Designing a nanobody against small nuclear ribonucleoprotein E

A phenylalanine projects from a helix of small nuclear ribonucleoprotein E, our target from bdelloid rotifers, and the starting nanobody surrounds it with hydrophobic side chains. Every structure and outcome described here is a model's prediction, and none comes from an experiment.

Target sequence: MATRGPQTKVQKVMVQPINLIFRYLQNRSRIQVWLYEQSSTRIEGYIIGFDEYMNLVLDDAEEILIKKNQRKKIGRILLKGDNISLIQQVQTTGAQTK

Starting nanobody: QVQLVESGGRLVQTGGSLRLSCAASGDISSIEFMGWFRQAPGKEREFVAAISWSSGSTYYADSVAGRFTISRDNAKNTVALQMNSLKPEDTAIYYCAAVVMSWTGGRGLYWGQGTQVTVSS

In silico complex, binder last:
């Protein structure tokens, strides 16, 4: 988690290369999604579908409440690309057992 | 649900050209992208190229940009990969892939059987 400065109030949308999203889908990588204008909440899950507009179907998704240090399982969701500011691979070694 | 059948893989010499084709059938209404991945012996399957089914926008891995061209024929539900200026490192099994946006299917990525491309030095 890098430092957050005042200069980030005007945020350029970070466009993830579509190639990277294909890689996450192929590798069944668990990803963490940062939400535009909603810094207290993140979404984690596995990408099981996406379209050209970065709308994502996430499976085994969890809502992460940063301030409460809590996780809530939310199942399979559609996450609208308009709400995504950043996608990161989660570095946990959570092998897929299912 | 979605069936993909590749064709066109063969042996070619360095600097040569080759065209791969892939036909999609089955429940094709939910396809968002079609494209190609490849897998060389002892390596992970890697992205090569994709085309958006609705808009026709194309996407390429850096290693093939400028040499490969992906195109589509919606009337025939086919995608093609024109491969020019082939190099030995392009040697791989090439897999057609389809990305779907399916809420109920659970599977976002479908694969063909693969077609072998071998580039001799």
């Amino acid at each position: 988690m890098a430092t957050r400065g005042p200069q980030t109030k005007v945020q350029k949308v970070m466009v993830q290369p579509i190639n990277l999203i294909f890689r996450y889908l192929q590798n069944r990588s668990r990803i963490q999604v940062w939400l535009y204008e909603q810094s207290s909440t993140r979404i984690e899950g596995y990408i099981i579908g996406f379209d050209e507009y970065m709308n994502l179907v996430l499976d085994d998704a969890e809502e992460i409440l940063i301030k409460k240090n809590q996780r809530k399982k939310i199942g399979r969701i559609l996450l609208k690309g308009d709400n995504i500011s950043l996608i990161q691979q989660v570095q946990t070694t959570g092998a897929q057992t299912k | 649900q979605v069936q993909l059948v590749e064709s066109g893989g063969r042996l070619v010499q360095t600097g040569g050209s080759l065209r791969l084709s892939c036909a999609a059938s089955g429940d094709i209404s939910s396809i968002e992208f079609m494209g190609w991945f490849r897998q060389a012996p002892g390596k992970e399957r890697e992205f090569v190229a994709a085309i958006s089914w609705s808009s026709g926008s194309t996407y390429y891995a850096d290693s093939v940009a400028g040499r490969f061209t992906i195109s589509r024929d919606n009337a025939k539900n086919t995608v093609a990969l024109q491969m020019n200026s082939l190099k030995p490192e392009d040697t791989a099994i090439y897999y057609c892939a389809a990305v779907v946006m399916s809420w109920t299917g659970g599977r976002g990525l479908y694969w063909g059987q693969g077609t072998q491309v071998t580039v001799s030095s």

Numbering is sequential along each chain and follows no antibody scheme. The phenylalanine is target Phe22, and nearby a strand runs from target Ile48 to Asp51, followed by Glu52. The binder meets this surface with its framework and its three variable loops, CDR1 to CDR3. All replacements are in the binder, and each design is built from and compared with the best so far, called the reference.

We begin with histidine in place of Ser55, which hydrogen-bonds to target Glu52 from CDR2, and phenylalanine in place of Thr104, which grazes target Arg76 from CDR3. Predicted affinity stays about the same, so the start remains the reference. Histidine keeps the bond and adds one to target Tyr53, while phenylalanine still only grazes Arg76. Extra contacts need not bring a gain.

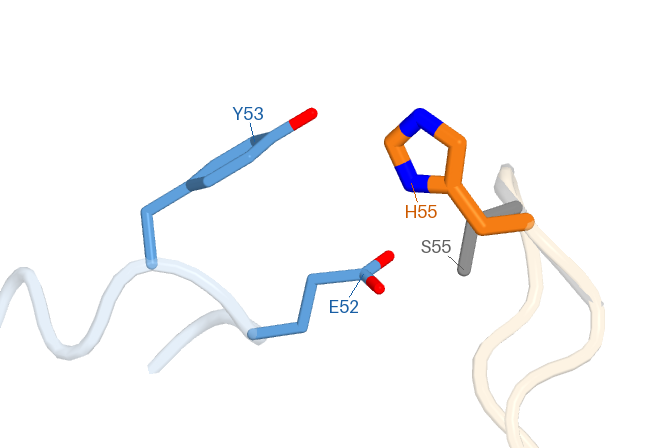
Histidine (orange) in place of Ser55 (gray), with target Glu52 and Tyr53 (blue). These views use one predicted model apiece and draw its polar contacts as dashes; a bond that most other predictions lack is treated as absent in the text.

Next come aspartate in place of Ser102 and serine in place of Gly105, CDR3 positions without lasting target contact. Predicted affinity is higher, and this design becomes the reference. Asp102 finds no steady partner and Ser105 merely brushes target Arg76, so the contacts do not explain the gain.

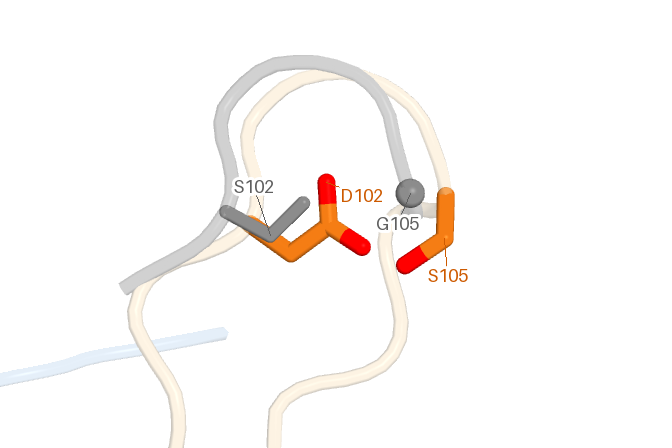
Aspartate in place of Ser102 and serine in place of Gly105, with no target residue near enough to show.

Consider isoleucine in place of Phe33, whose ring in CDR1 lies against target Ile18, Phe22 and Phe50 through Glu52, with aspartate in place of Ser55, a partner of target Glu52. The modelled binder holds the target far less firmly. Isoleucine misses Ile18 and Glu52, and aspartate pairs with target Lys12 but brings negative charge near Glu52. Lost packing and repulsion may both contribute.

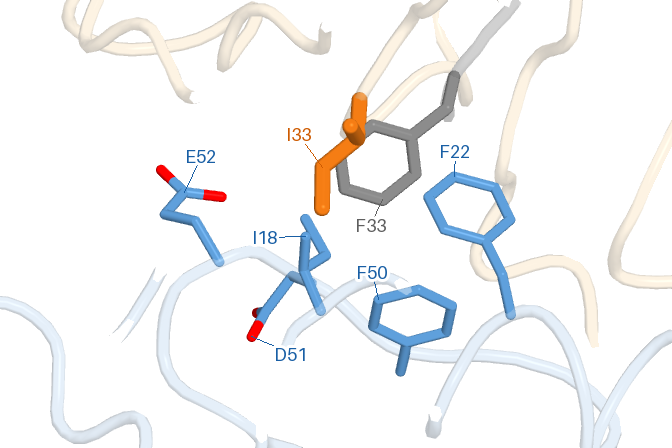
Isoleucine in place of Phe33, with target Ile18, Phe22, Phe50, Asp51 and Glu52.

Another design has glutamate in place of Ser54, which skims target Glu52, and asparagine in place of Gly108, whose backbone hydrogen-bonds to that of target Ile48. The calculation suggests poorer binding. Glutamate makes no stable contact, while asparagine rests against target Ile48 and Gly49 without the backbone bond. That bond may need a conformation that glycine adopts more easily.

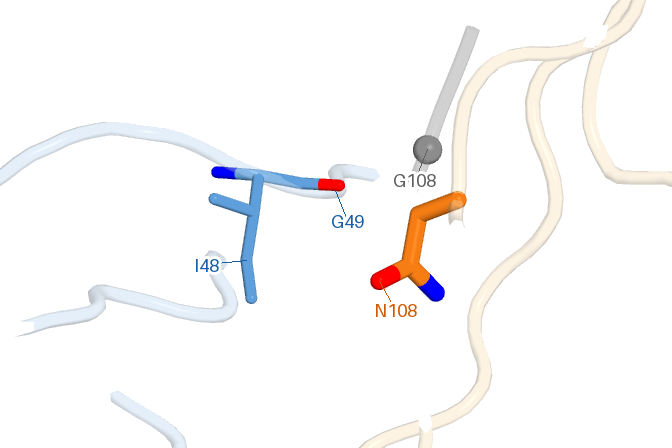
Asparagine in place of Gly108, with target Ile48 and Gly49.

Now take leucine in place of Tyr59, which leans on target Ile18 from CDR2, and phenylalanine in place of Gly108, the backbone partner of target Ile48. Predicted binding ends up far worse. No reliable arrangement of the complex emerges, so we cannot read new contacts or apportion the loss.

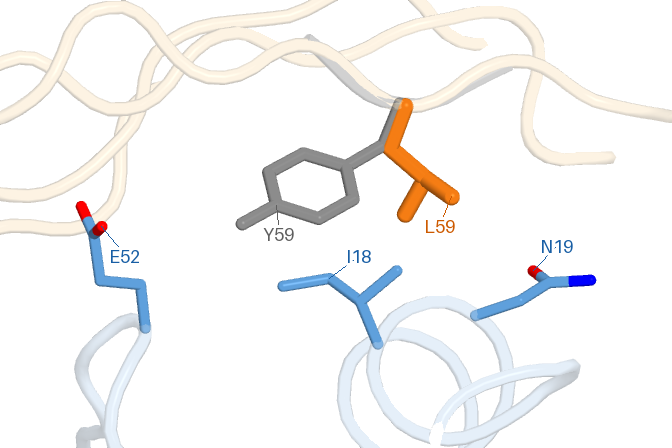
Leucine in place of Tyr59, overlaid on the reference pose, with target Ile18, Asn19 and Glu52.

Tryptophan in place of Phe33 changes only the ring that meets target Ile18, Phe22 and Phe50 through Glu52. Computed association is favored, making this the reference. Tryptophan keeps those neighbors and hydrogen-bonds to the backbone of target Phe50. Its broader ring and its NH donor, which phenylalanine lacks, probably explain the gain.

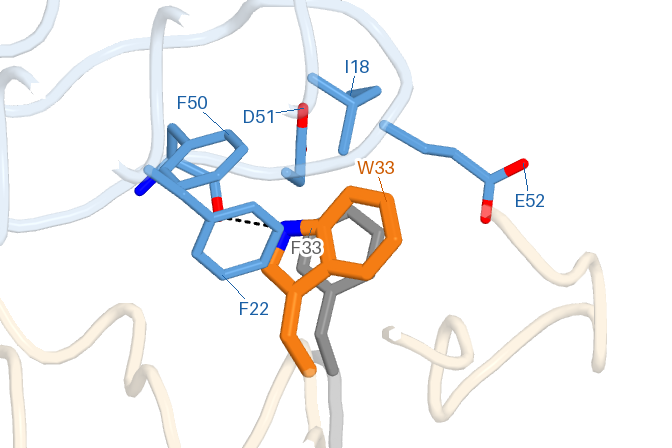
Tryptophan in place of Phe33, with target Ile18, Phe22, Phe50, Asp51 and Glu52.

Lysine in place of Glu32, an acid lying against target Asp51, comes with phenylalanine in place of Trp33, the donor to target Phe50. Predicted affinity is roughly unchanged, and the reference stands. The bond to Phe50 goes, while lysine touches Asp51 without a clash of like charges. The two effects plausibly cancel.

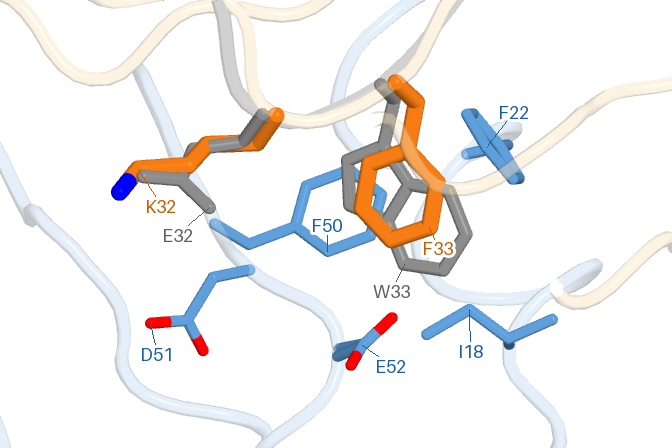
Phenylalanine in place of Trp33 and lysine in place of Glu32, with target Ile18, Phe22 and Phe50 through Glu52.

The next design puts proline in place of Ser55, bonded to target Glu52, and arginine in place of Gly106, lightly touching target Ile48 and Arg76. Computed affinity is lower than the reference's. Arginine forms salt bridges with target Asp59 and Asp60 but approaches the positive Arg76. Proline loses serine's hydrogen bond, and binder Gly108 loses its own to Ile48. These costs seem to outweigh the salt bridges.

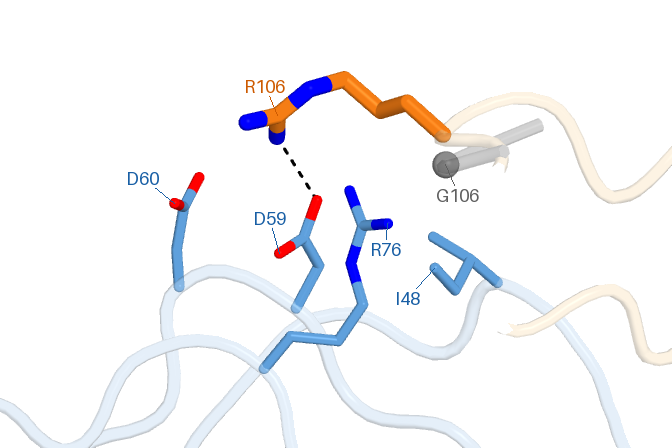
Arginine in place of Gly106, with target Ile48, Asp59, Asp60 and Arg76.

Three replacements come together: asparagine in place of Ser30, which has no regular contact; arginine in place of Glu32, beside target Asp51; and valine in place of Trp103, which covers target Val57, Arg76 and Ile77. The binder is predicted to hold more firmly and becomes the reference. Asn30 stays free, Arg32 lies against Asp51, and Val103 retains the Val57 contact and a backbone hydrogen bond to Arg76. Relief of charge repulsion is a likely contributor, though no replacement is isolated.

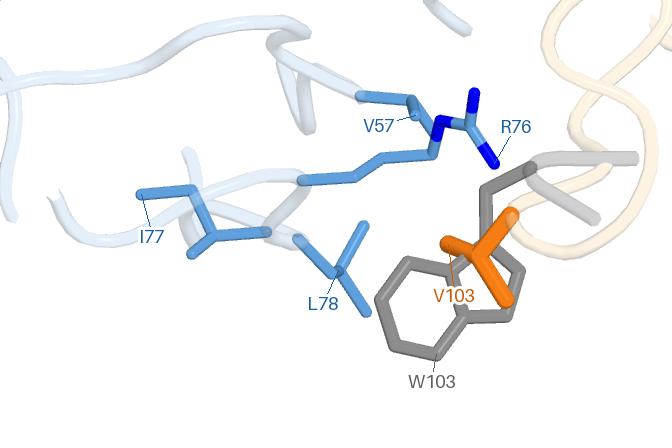
Valine in place of Trp103, with target Val57, Arg76, Ile77 and Leu78.

Within CDR3, take leucine in place of Met101, which contacts target Gly49, Phe50, Asn55 and Val57, and serine in place of Thr104, whose backbone bonds to target Arg76. The model suggests better binding, and both enter the reference. Leucine additionally reaches target Asp51, Leu56 and Leu78. Ser104 only brushes Arg76, but binder Ser105 takes up the bond. Leucine's branched shape may fill this patch better.

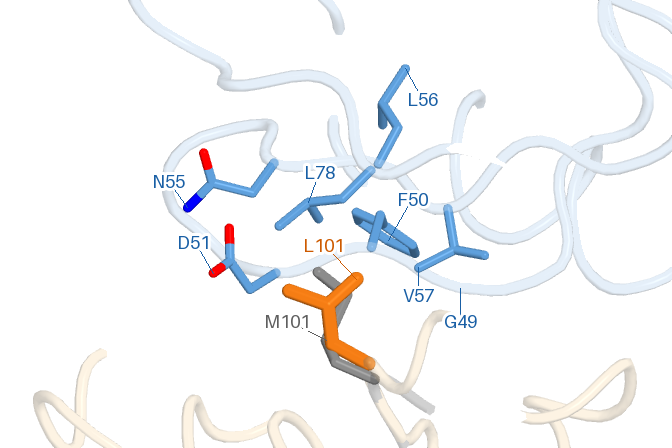
Leucine in place of Met101, with target Gly49 through Asp51, Asn55 through Val57, and Leu78.

Tryptophan in place of Ala50, which touches target Phe22, is paired with arginine in place of Leu101, seated on the strand patch around target Val57. The binder ends up with far worse predicted binding. Tryptophan hydrogen-bonds to target Asn19, and arginine keeps only target Asp51, forming a salt bridge. The binder shifts, and its Trp33 loses Phe22 and the bond to target Phe50. Both newcomers may be too bulky.

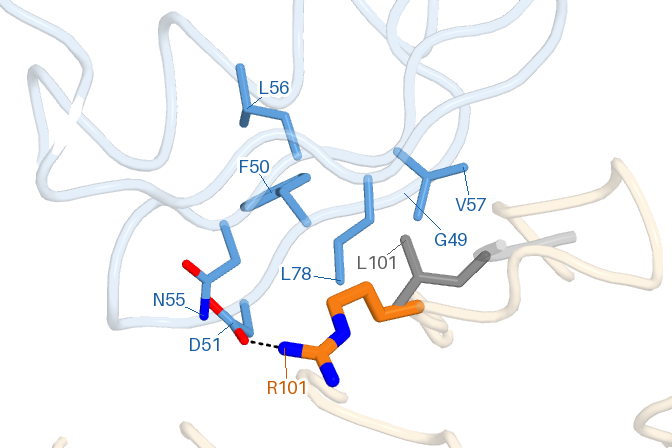
Arginine in place of Leu101, with target Gly49 through Asp51, Asn55 through Val57, and Leu78.

Next is isoleucine in place of Arg32, now salt-bridged to target Asp51, with tryptophan in place of Tyr59, which touches target Ile18 and hydrogen-bonds to target Glu52. Modelled association is strongly disfavored. Isoleucine touches Asp51 but cannot pair with its charge. Tryptophan meets target Gln16 and Ile18, and neither it nor binder Ser57 now bonds to Glu52. Weaker engagement of both acids is a plausible cause.

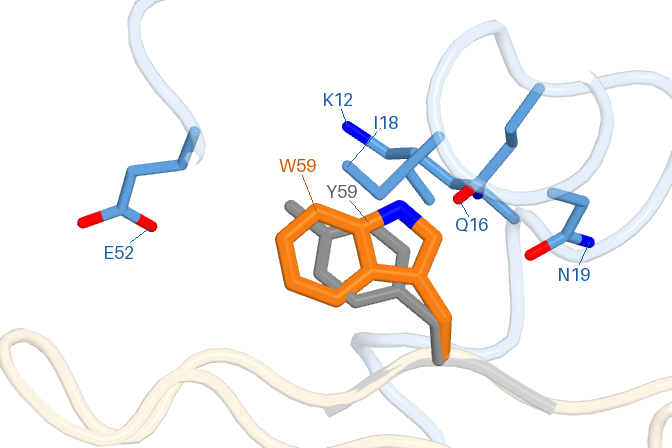
Tryptophan in place of Tyr59, the old binder overlaid on the new pose, with target Lys12, Gln16, Ile18, Asn19 and Glu52.

Glutamine in place of Tyr59, the partner of target Ile18 and Glu52, accompanies threonine in place of Ser105, whose backbone bonds to target Arg76. Predicted affinity goes down. Threonine preserves its bond, and glutamine bonds to the backbone of Ile18 instead of to Glu52. Binder Trp33 loses its bond to target Phe50, suggesting that the tyrosine ring helps seat its neighbors.

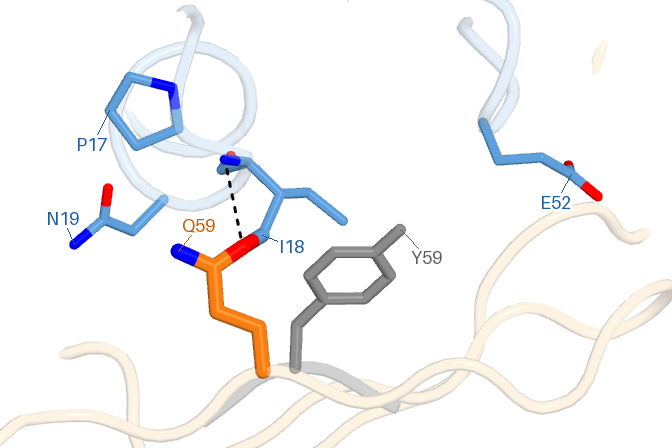
Glutamine in place of Tyr59, with target Pro17, Ile18, Asn19 and Glu52.

Tryptophan in place of Tyr59, beside target Ile18 and Glu52, returns with tyrosine in place of Asp102, which skims target Val57. Expected affinity is far lower. Tyr102 makes only glancing contacts. Tryptophan keeps Ile18, but the bonds from binder positions 57 and 59 to Glu52 disappear, as does that from Trp33 to target Phe50. Two large losses with different companions cast suspicion on the bigger ring.

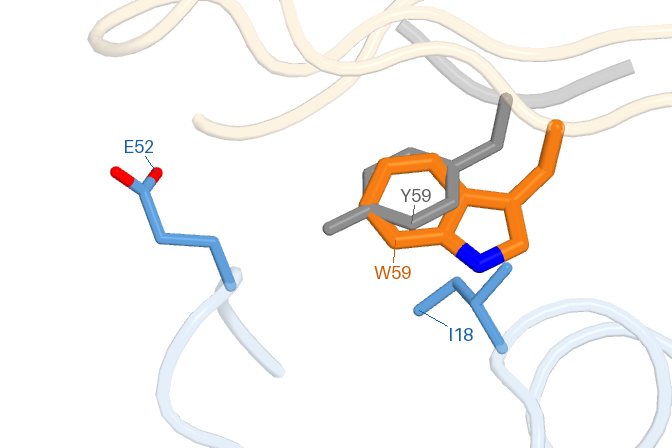
Tryptophan in place of Tyr59, with target Ile18 and Glu52.

Consider glycine in place of Arg32, the charge partner of target Asp51, and glutamine in place of Leu101, which lies across the target's strands. The binder is predicted to hold far less firmly. Its placement is too uncertain for contacts to be read, although removing a salt bridge while making a hydrophobic anchor polar could account for the loss.

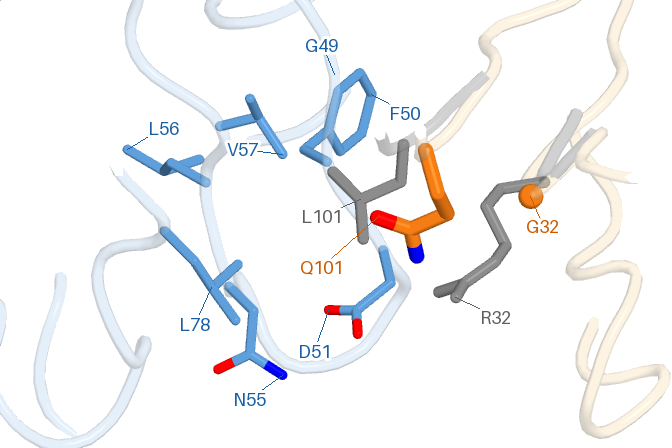
Glutamine in place of Leu101 and glycine in place of Arg32, with target Gly49 through Asp51, Asn55 through Val57, and Leu78.

Another design has phenylalanine in place of Tyr59, which meets target Ile18 and Glu52, and glutamate in place of Ser104, which grazes target Arg76. The calculation suggests essentially unchanged binding, and the reference stays. Phenylalanine keeps Ile18 without bonding to Glu52. Glutamate hardly reaches Arg76, and binder Ser105 loses its bond there. The tyrosine's ring apparently matters more than its hydroxyl.

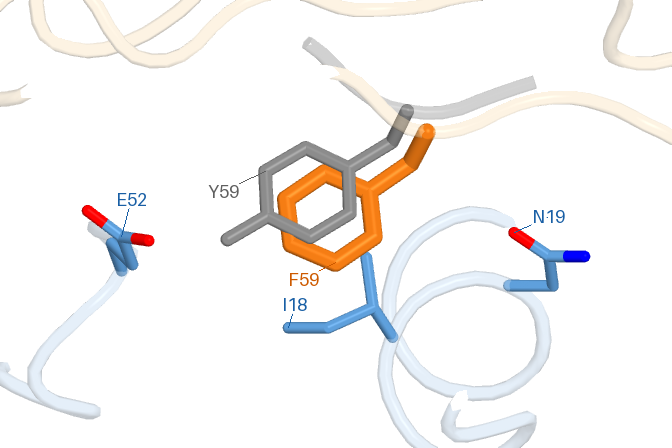
Phenylalanine in place of Tyr59, with target Ile18, Asn19 and Glu52.

Now combine lysine in place of Arg32, paired with target Asp51; phenylalanine in place of Trp33, bonded to target Phe50; and serine in place of Val103, lying along target Arg76 through Leu78. Computed binding ends up far worse. The salt bridge and the Phe50 bond vanish, and serine touches only target Val57. Lysine and phenylalanine together were tolerated against an earlier reference, so the loss may reflect giving up Arg32, Val103 or several supports at once.

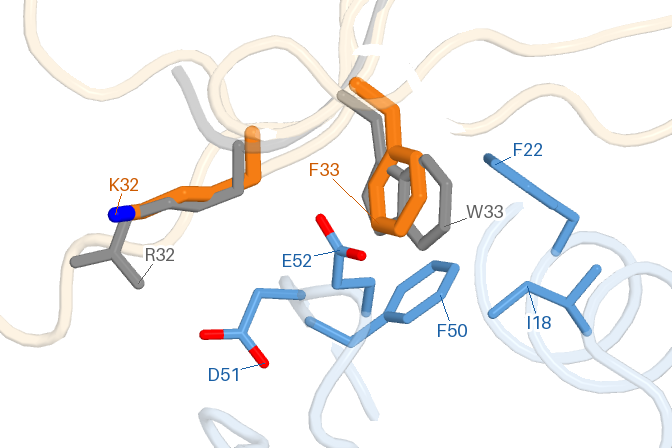
Phenylalanine in place of Trp33 and lysine in place of Arg32, with target Ile18, Phe22 and Phe50 through Glu52.

Glutamate in place of Tyr59, the ring against target Ile18 and donor to target Glu52, is tested alone. Predicted association is strongly disfavored. Glutamate still touches Ile18 but makes no bond to Glu52, and binder Ser57 and Trp33 lose their hydrogen bonds too. Trading a ring for a negative charge near an acidic loop probably unsettles the region.

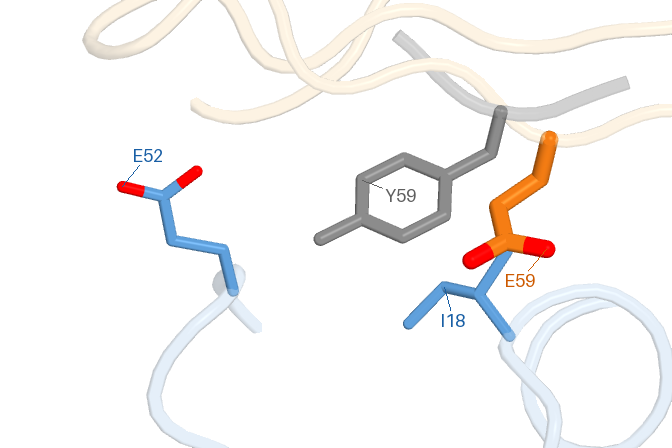
Glutamate in place of Tyr59, with target Ile18 and Glu52.

Phenylalanine in place of Tyr59, next to target Ile18 and Glu52, is joined by threonine in place of Leu109, which rests on target Leu25. Predicted affinity goes down. The Ile18 and Leu25 contacts persist, while the bond to Glu52 is lost. Since Phe59 was tolerated before, the smaller, more polar threonine is the likelier cause.

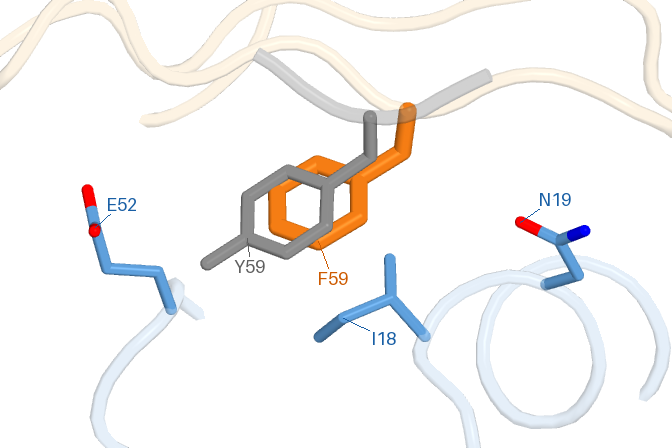
Phenylalanine in place of Tyr59, with target Ile18, Asn19 and Glu52.

The best design overall is the reference that gained Leu101 and Ser104. It also carries Asn30, Arg32, Trp33, Asp102, Val103 and Ser105, and is predicted to bind far better than the start, with a confidently modelled interface.

Final nanobody: QVQLVESGGRLVQTGGSLRLSCAASGDISNIRWMGWFRQAPGKEREFVAAISWSSGSTYYADSVAGRFTISRDNAKNTVALQMNSLKPEDTAIYYCAAVVLDVSSGRGLYWGQGTQVTVSS

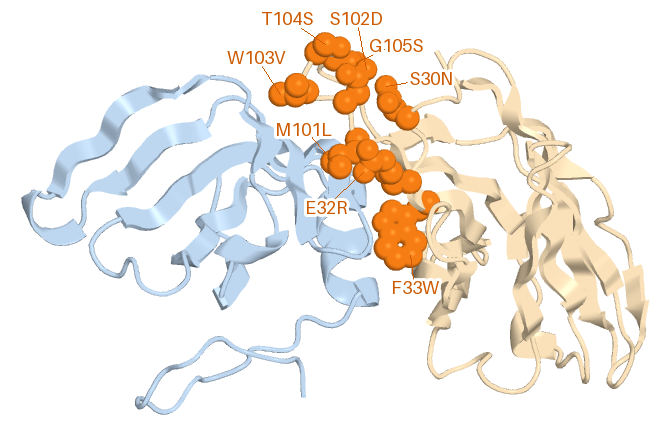
The final complex, with the target pale blue, the binder pale orange and side chains that differ from the start as orange spheres.

For this target, the predictions favor a hydrophobic center with polar partners at its edge. Binder Trp33, Phe37, Phe47, Ala50 and Val99 enclose target Phe22, with tryptophan also bonding to the backbone of target Phe50. Aliphatic side chains suit binder positions 101 and 103 over the target's strands, and position 109 against target Leu25. The target's acids appear best served by binder Arg32 opposite Asp51 and by the CDR2 serines around Glu52. Binder position 59 prefers tyrosine or phenylalanine against target Ile18, and glycine at 108 preserves the backbone pairing with target Ile48.

The predictions argue against acids near target Asp51 and Glu52, polar or charged side chains at binder position 101, a small residue at 33, tryptophan at 59 and added bulk at 50 or 108. Most of these warnings rest on combined replacements and remain inferences. Avoid, too, trading established packing or backbone bonds for a new salt bridge, since each design that does so is predicted to bind worse.